Side-chain changes in a minibinder against a Sphingomonadales thioredoxin domain-containing protein

The starting design was a helical minibinder of 86 residues, modelled against a thioredoxin domain-containing protein from Sphingomonadales. It met the target through its first and third helices, the loop after helix 3 and the beginning of helix 4.

Target sequence: MNVRAFAWLAPLALLACSPDQSPAAPPLEGARIGGSFALTDQDGKRLSDSALAGRYRIMYFGYTFCPDVCPVDVQNLAAGLKLLERSAPALAKRVVPVFITIDPERDTSPVLKQFVSAFHPRMIGLTGTSEEISKVAKEFAIFYQRGKGTADGYMMDHSRQAYLMSPDGKPLALLPQDGTPQAIADEIKRWAK

Starting design: MDKDYTEREVMMEVGKSLKEEGKLGEFPKELIRHYVRKNKNDELARDQIKSGMYYLKYASEWFKDPDYKKGAIEAKKVLEDLFYEK

The two are predicted to dock like this:
């Protein structure tokens, strides 16, 4: 976790000769991350990226049959949002947490519904066809592949980055899902104005 | 020397125990006990403990690995007993 905090503080604020009155730009401003998608939510309803217009998004890609990493990351992101809901409720209401599966074969809408409801009442869980998931994962620079077999079928190897996206779907920053809830809340507040 | 373990650190140790050992080991049990007793009067911490119990219920219902399922049930029970104790 701490390495990521150094990474996004260092490139923006500490580069030599920056004017001290100028606010830093969002770290991912201009990056080719994001894009259109049409997926299926935890209630079985179709949801496109345009349905999220006007709201900031916390975007995390994982799978529900992950025995350790995904639930820890998702719960930590949710904790950060809950802190923000207490300290800046008007801002927090404009932020929606979104979990997109990279394992649509097992992560059906009913499975996602129970999974996301454990973490935050406003969390959206998205699944789709393998082709639809492949497309959105590529748009968000998410690598994933099937790993070793297990008693529950298989593990998935996947990227763990959590994105903060603007209301028009542009990337702002990585959120420190492996940091403290306060660090997550602070990063959202820094870029979601 | 006891350190204040964060929720994330506790969850990581629980997950590691379930994944690698197929059961909830004594160290992660002690981390749960310490975290809950220290933090149960904090509003966010109470919310996060509830989220943990909901996730462990999910895991116990959807995972098929009997060792992981049993460990999730055990972890949930430890959380519940401490969360509802006076």
């Amino acid at each position: 976790m701490n390495v990521r905090a150094f990474a996004w503080l260092a490139p923006l604020a500490l580069l030599a000769c920056s004017p001290d009155q100028s606010p830093a730009a969002p770290p991912l401003e201009g990056a080719r991350i994001g894009g259109s998608f049409a997926l299926t939510d935890q209630d079985g309803k179709r949801l496109s990226d345009s349905a999220l217009a006007g709201r900031y998004r916390i975007m995390y890609f994982g799978y529900t049959f992950c025995p350790d990493v995904c639930p820890v990351d998702v719960q930590n992101l949710a904790a950060g949002l809950k802190l923000l809901e207490r300290s800046a409720p008007a801002l927090a209401k404009r932020v929606v947490p979104v979990f997109i599966t990279i394992d649509p074969e097992r992560d059906t809408s009913p499975v996602l519904k129970q999974f996301v409801s454990a973490f935050h009442p406003r969390m959206i869980g998205l699944t789709g066809t393998s082709e639809e998931i492949s497309k959105v994962a590529k748009e968000f620079a998410i690598f994933y592949q099937r790993g070793k077999g297990t008693a529950d079928g298989y593990m998935m190897d996947h990227s763990r980055q959590a994105y903060l996206m603007s209301p028009d779907g542009k990337p702002l920053a990585l959120l420190p899902q492996d940091g403290t809830p306060q660090a997550i809340a602070d990063e959202i507040k820094r870029w979601a104005k | 020397m006891d350190k204040d373990y964060t929720e994330r650190e506790v969850m990581m140790e629980v997950g590691k125990s379930l994944k690698e050992e197929g059961k909830l080991g004594e160290f992660p049990k002690e981390l749960i006990r310490h975290y809950v007793r220290k933090n149960k009067n904090d509003e966010l911490a109470r919310d996060q403990i509830k989220s943990g119990m909901y996730y462990l219920k999910y895991a116990s219902e959807w995972f098929k690995d009997p060792d992981y399922k049993k460990g999730a049930i055990e972890a949930k029970k430890v959380l519940e007993d401490l969360f509802y104790e006076k």

Helix 1 of the binder lay along target residues Pro67, Asp68, Val72 and Gln75. Helix 3 crossed the target's helical surface from Lys82 and Leu83 to Val111, Gln114 and Phe115, and the following loop reached the target's Phe65, Ala151 and Asp152. All structures and binding outcomes described here were computed, and none was measured.

(1) With arginine in place of Glu61 on binder helix 3, the first mutant was predicted to bind far worse than the starting design. Glu61 had formed a hydrogen bond with target Gln114, whereas the mutant could not be placed reliably on the target. Arginine is longer, reverses the charge and cannot accept a hydrogen bond as a carboxylate does, and any of these differences may have mattered. The starting design remained the working design.

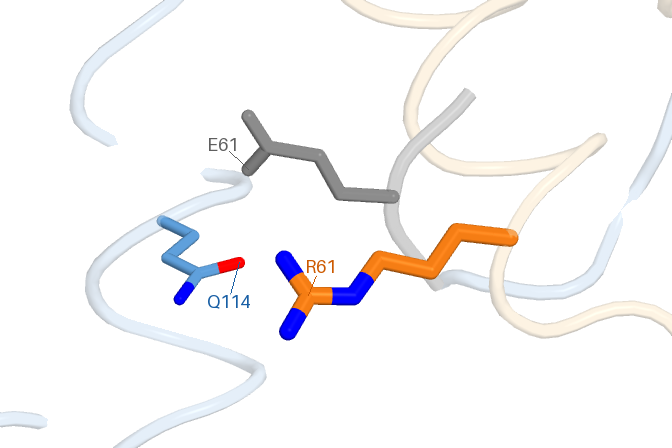
Arginine in place of binder Glu61 beside target Gln114, with the old side chain in gray, the new one in orange and the target residue in blue. Here and below, any dashes link polar atoms that lie close in one sampled model; the discussion ignores those that don't recur across predictions.

(2) Leucine in place of Arg8, on helix 1, made predicted binding far worse. The arginine had rested against target Val72 and Asp178, close to the like charge of target Arg160. Leucine removed that possible repulsion but left no dependable bound arrangement. A long side chain with a polar tip probably suited this partly charged surface better than a short hydrophobic one. Arg8 was kept.

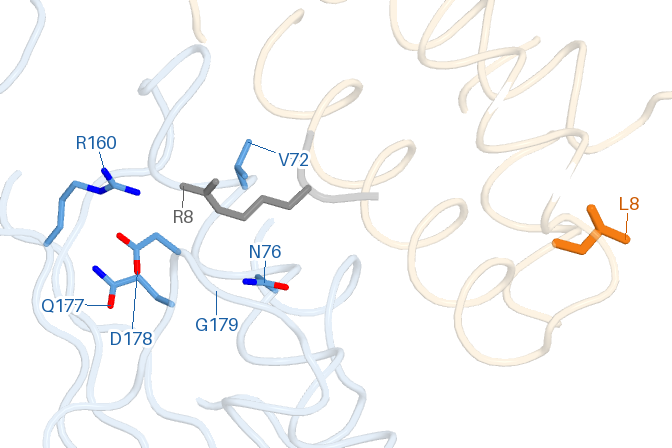
Leucine in place of binder Arg8, laid onto the earlier pose among target residues including Val72, Asn76, Arg160 and Asp178.

(3) The mutant with phenylalanine in place of Tyr58, on helix 3, was predicted to bind better and became the working design. Tyrosine had sat against target Thr64, Val111, Gln114 and Phe115, hydrogen bonding to the side chain and backbone of Thr64. Phenylalanine kept the same neighbours without those bonds, which suggested that the hydroxyl had not repaid the cost of its removal from water. Elsewhere, binder Trp62 gained contact with target Pro110, while binder Leu44, Gln48 and Ser51 lost their contacts with target Lys82.

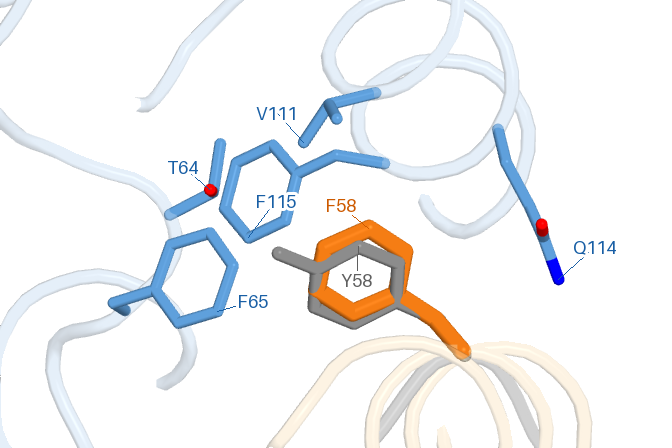
Phenylalanine in place of binder Tyr58, with target Thr64, Phe65, Val111, Gln114 and Phe115.

(4) Asparagine in place of Ser51, also on helix 3, gave a mutant predicted to bind far worse than the working design. Serine had made a hydrogen bond to the backbone of target Ala118, and with asparagine no trustworthy complex emerged. Although asparagine can also form hydrogen bonds, its larger amide may not have fitted so near the target's main chain. The change was dropped.

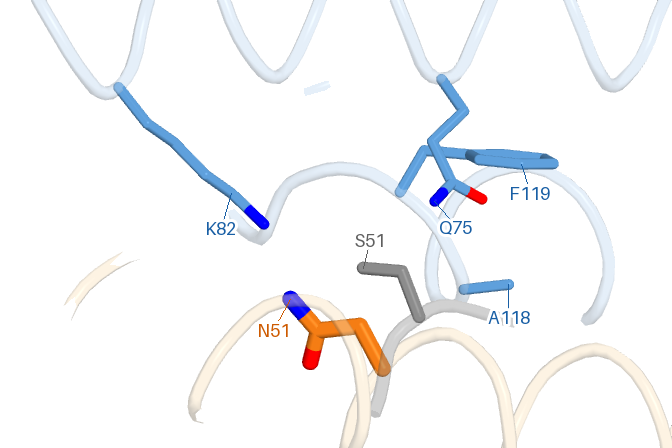
Asparagine in place of binder Ser51, laid onto the earlier pose with target Gln75, Lys82, Ala118 and Phe119.

(5) Predicted binding was far worse with leucine in place of Tyr55, one helical turn further on. The tyrosine had lain against a hydrophobic patch formed by target Pro71, Phe115 and Phe119, but the mutant's position on the target was uncertain. Hydrophobic character alone appeared insufficient, perhaps because leucine lacks the reach and flat face with which an aromatic ring meets proline and phenylalanine. Tyr55 stayed.

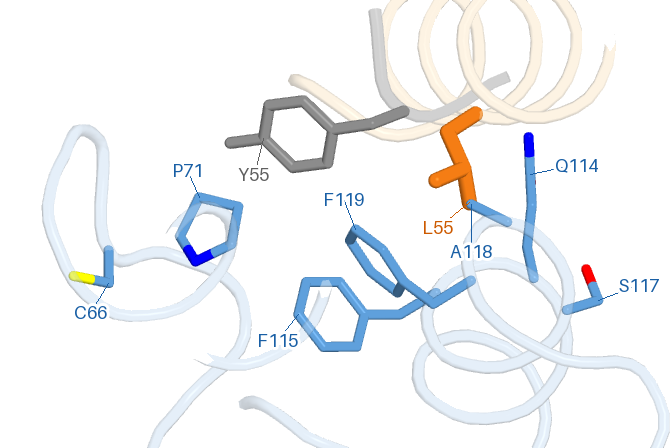
Leucine in place of binder Tyr55, laid onto the earlier pose among target residues including Pro71, Phe115 and Phe119.

(6) With alanine in place of Tyr54 on helix 3, the binder was predicted to bind better. Both side chains touched target Ala118, so the large ring was not needed for that contact. Binder Ser51 came against target Gln75, and binder Met11 lost contact with target Val72 and Gln75. Alanine is small and favors helices, and it may have let helix 3 settle more comfortably. The working design now carried Phe58 and Ala54.

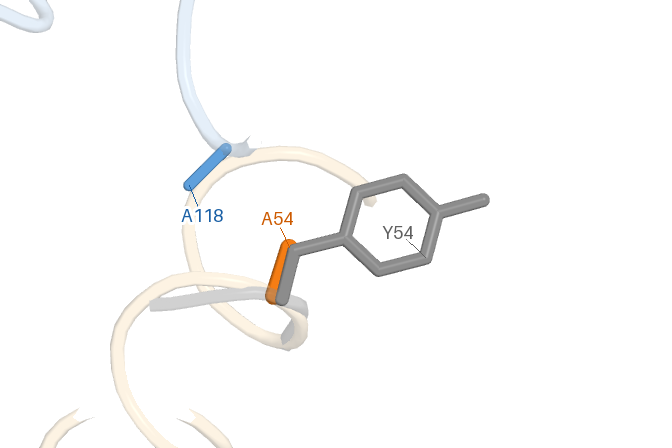
Alanine in place of binder Tyr54, beside target Ala118.

(7) A mutant carrying glutamine in place of Trp62, at the end of helix 3, was predicted to bind worse. Glutamine preserved the hydrogen bond to target Gln114 but gave up tryptophan's contacts with target Pro110 and Val111. Among other shifts, binder Glu7 and Met11 regained packing against the target, which did not make up the difference. The broad nonpolar ring therefore seemed to contribute beyond its hydrogen bond, and Trp62 was retained.

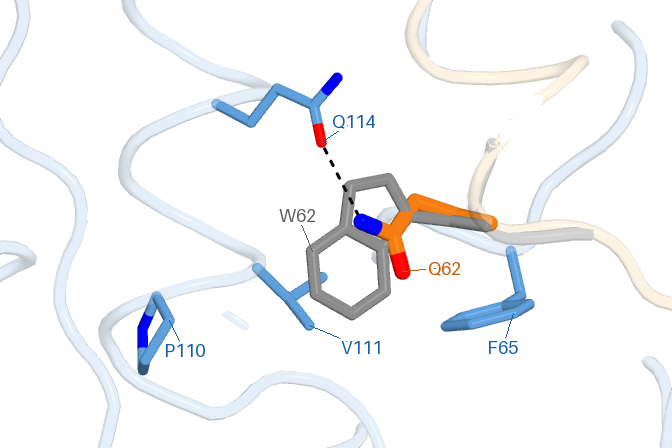
Glutamine in place of binder Trp62, with target Phe65, Pro110, Val111 and Gln114.

(8) Isoleucine in place of Phe58 led to far worse predicted binding. The ring had occupied the space between target Thr64, Val111, Gln114 and Phe115, and the isoleucine complex was too uncertain for contacts to be assigned. A shorter side chain that branches next to the backbone probably could not fill that space in the same way. The working design kept Phe58.

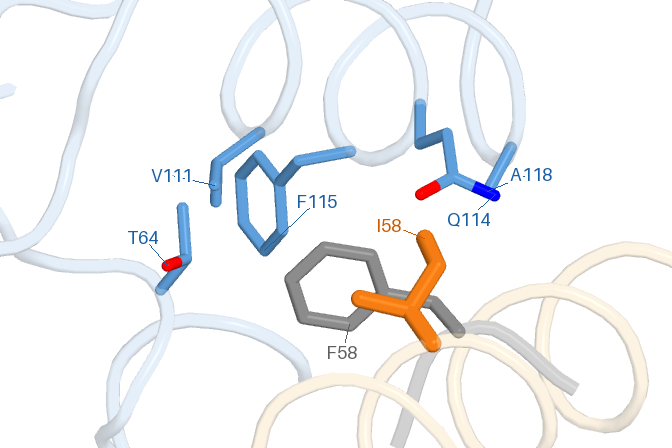
Isoleucine in place of binder Phe58, with target Thr64, Val111, Gln114, Phe115 and Ala118.

(9) With alanine in place of Lys64, in the loop after helix 3, the design was predicted to bind worse. The backbone of Lys64 had hydrogen bonded to target Asp152, whereas alanine only rested against that residue. Binder Phe63 also lost its packing with Asp152, as did binder Asp65 with target Ala151. Because the lost bond came from the main chain, the lysine side chain may have acted indirectly, through loop shape or a favorable charge near the aspartate. The change was not kept.

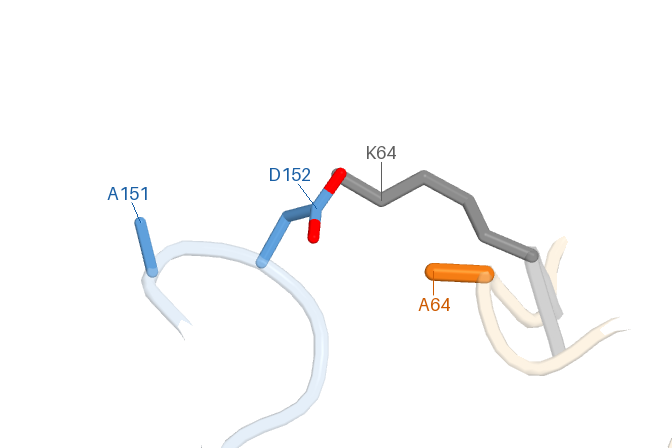
Alanine in place of binder Lys64, with target Ala151 and Asp152.

(10) Glutamine in place of Asp47, on helix 3, produced a mutant predicted to bind far worse. In the working design, the aspartate lay against target Lys82 and formed a salt bridge with it. The mutant had no well-defined binding mode. Loss of a negative charge facing the target's basic Lys82 and Arg86 was a plausible cause, and Asp47 remained.

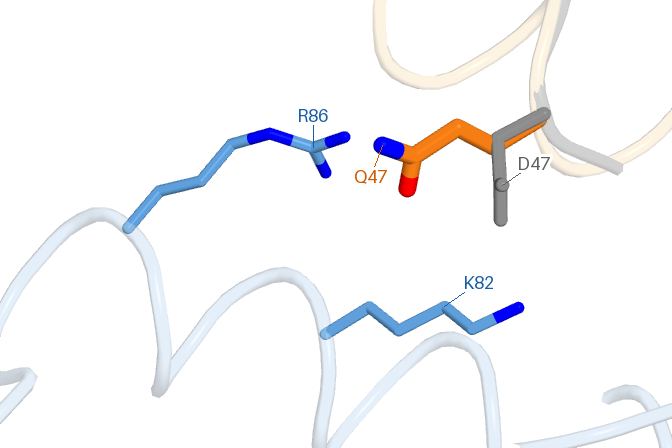
Glutamine in place of binder Asp47, laid onto the earlier pose with target Lys82 and Arg86.

(11) The prediction for methionine in place of Trp62 was worse binding. Methionine only grazed target Phe65, Gln114 and Asp152, reproducing neither the packing with target Pro110 and Val111 nor the hydrogen bond to Gln114. The shifts elsewhere matched those seen with glutamine in mutant 7. A flexible nonpolar chain seemed a poor substitute for the rigid indole ring, and the working design was unchanged.

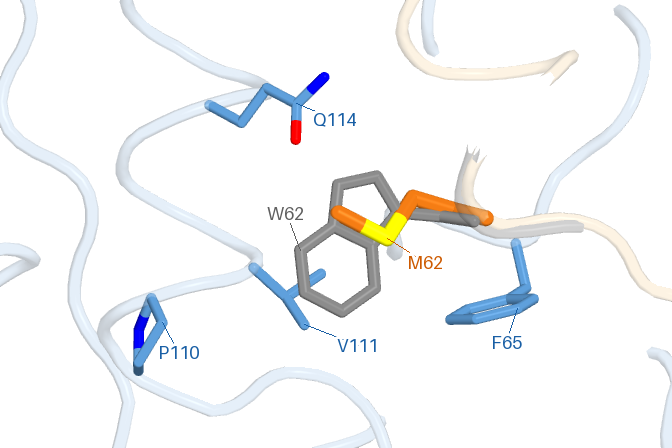
Methionine in place of binder Trp62, with target Phe65, Pro110, Val111 and Gln114.

(12) With tyrosine in place of Gly15 on helix 1, the mutant was predicted to bind far worse. Glycine had lain just within reach of target Pro67 and Asp68. Tyrosine found no consistent partner, and the binder shifted on the target: its Glu7 lost the hydrogen bond to target Gln75, and its Arg8 moved away from target Val72 and Arg160. The original arrangement probably had no room for a large ring here. Gly15 was kept.

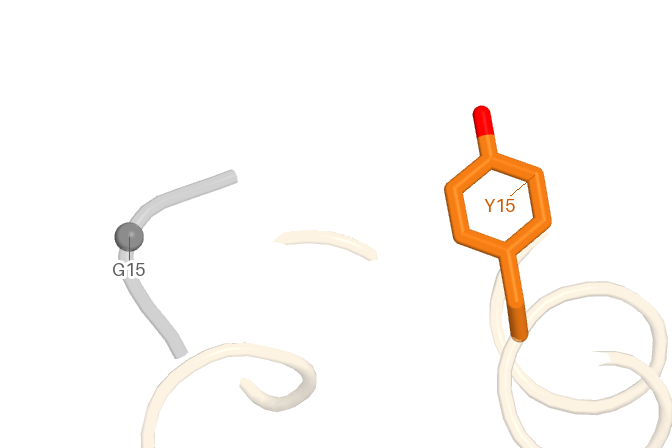
Tyrosine in place of binder Gly15, with the old binder laid onto the new pose and no target residue near enough to be drawn.

(13) Threonine in place of Ala54 made predicted binding far worse and was not carried forward. Like alanine and tyrosine before it, threonine touched target Ala118. Binder Glu43 lost contact with target Arg86 and binder Ser51 with target Gln75, while binder Met11 and Trp62 gained contacts. These exchanges did not readily explain so large an effect. Threonine's branching next to the backbone, which suits helices poorly, may have contributed.

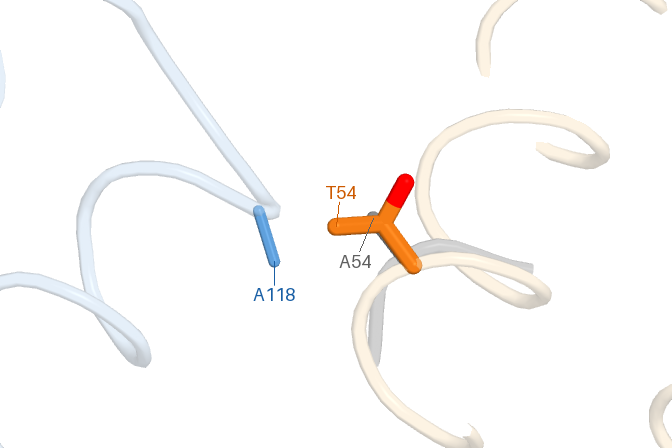
Threonine in place of binder Ala54, beside target Ala118.

(14) The mutant with valine in place of Phe58 was predicted to bind far worse. No reliable placement was obtained once the ring contacting target Thr64, Val111, Gln114 and Phe115 was gone. Together with the tyrosine and isoleucine results, this suggested that the site favored an aromatic ring, preferably without a hydroxyl, over a branched aliphatic group. Phe58 again stayed.

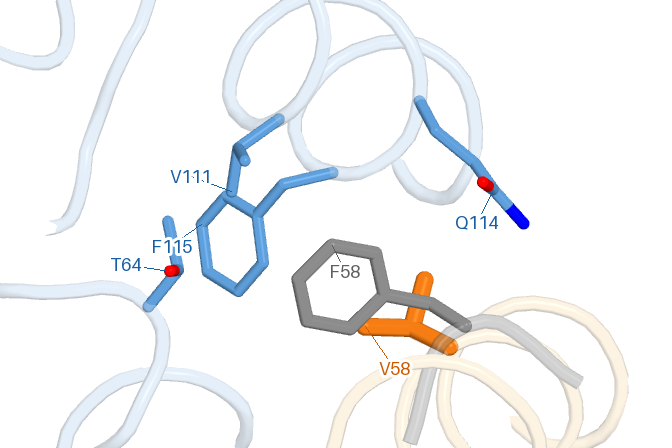
Valine in place of binder Phe58, laid onto the earlier pose with target Thr64, Val111, Gln114 and Phe115.

(15) For histidine in place of Trp62, binding was predicted to be far worse. Histidine kept the hydrogen bond to target Gln114 but leaned against target Phe65 instead of Pro110 and Val111. In the adjoining binder loop, Phe63 traded contact with target Asp152 for target Cys66, Lys64 lost its backbone hydrogen bond to Asp152, and Asp65 left target Ala151. This disturbance may explain why histidine cost more than glutamine or methionine. Trp62 was retained.

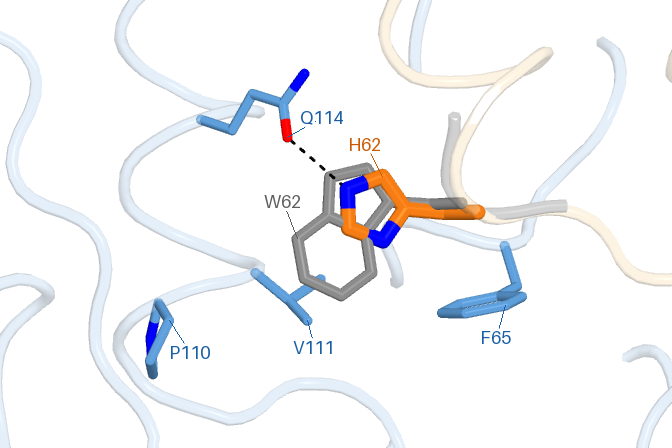
Histidine in place of binder Trp62, with target Phe65, Pro110, Val111 and Gln114.

(16) With phenylalanine in place of Glu7 on helix 1, the mutant was predicted to bind better and became the working design. Glutamate's hydrogen bond to target Gln75 gave way to packing against the same residue, and binder Leu44 gained contact with target Pro181. A surface hydrogen bond competes with water, so covering the glutamine with a ring may have been worth more.

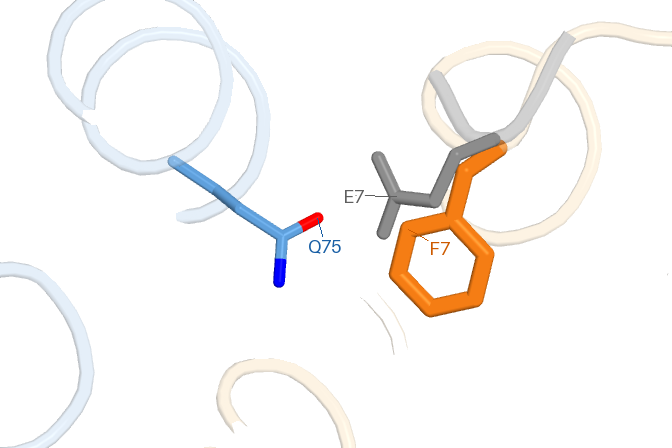
Phenylalanine in place of binder Glu7, beside target Gln75.

The best design overall was mutant 16, which combined phenylalanine in place of Glu7, alanine in place of Tyr54 and phenylalanine in place of Tyr58. It was predicted to bind far better than the starting design, and its interface was modelled with confidence.

Final design: MDKDYTFREVMMEVGKSLKEEGKLGEFPKELIRHYVRKNKNDELARDQIKSGMAYLKFASEWFKDPDYKKGAIEAKKVLEDLFYEK

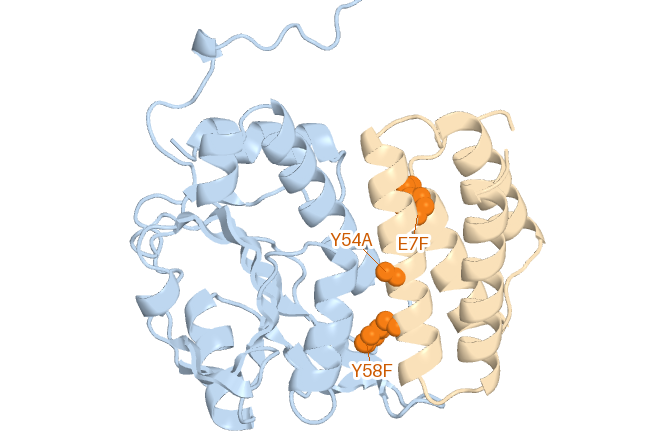
The whole final complex, with the target in pale blue, the binder in pale orange and the side chains that differ from the start as orange spheres.

Taken together, the predictions favored an aromatic face on binder helix 3: Tyr55 against target Pro71, Phe115 and Phe119, Phe58 between target Thr64, Val111, Gln114 and Phe115, and Trp62 over target Phe65, Pro110 and Val111. Phenylalanine was also preferred at binder position 7, facing target Gln75. Small residues did best where the binder seemed to approach closely, at Gly15, Ser51 and Ala54. Around these, the predictions favored keeping the binder's Arg8 near target Asp178, its Glu61 bonded to target Gln114, its Lys64 backbone bonded to target Asp152, and its Asp47 paired with a basic target residue, which was Arg86 in the final design. They disfavored aliphatic or smaller polar replacements for the aromatic residues, added bulk at the small positions, and the tested changes that removed or reversed charge at binder positions 8, 47, 61 and 64.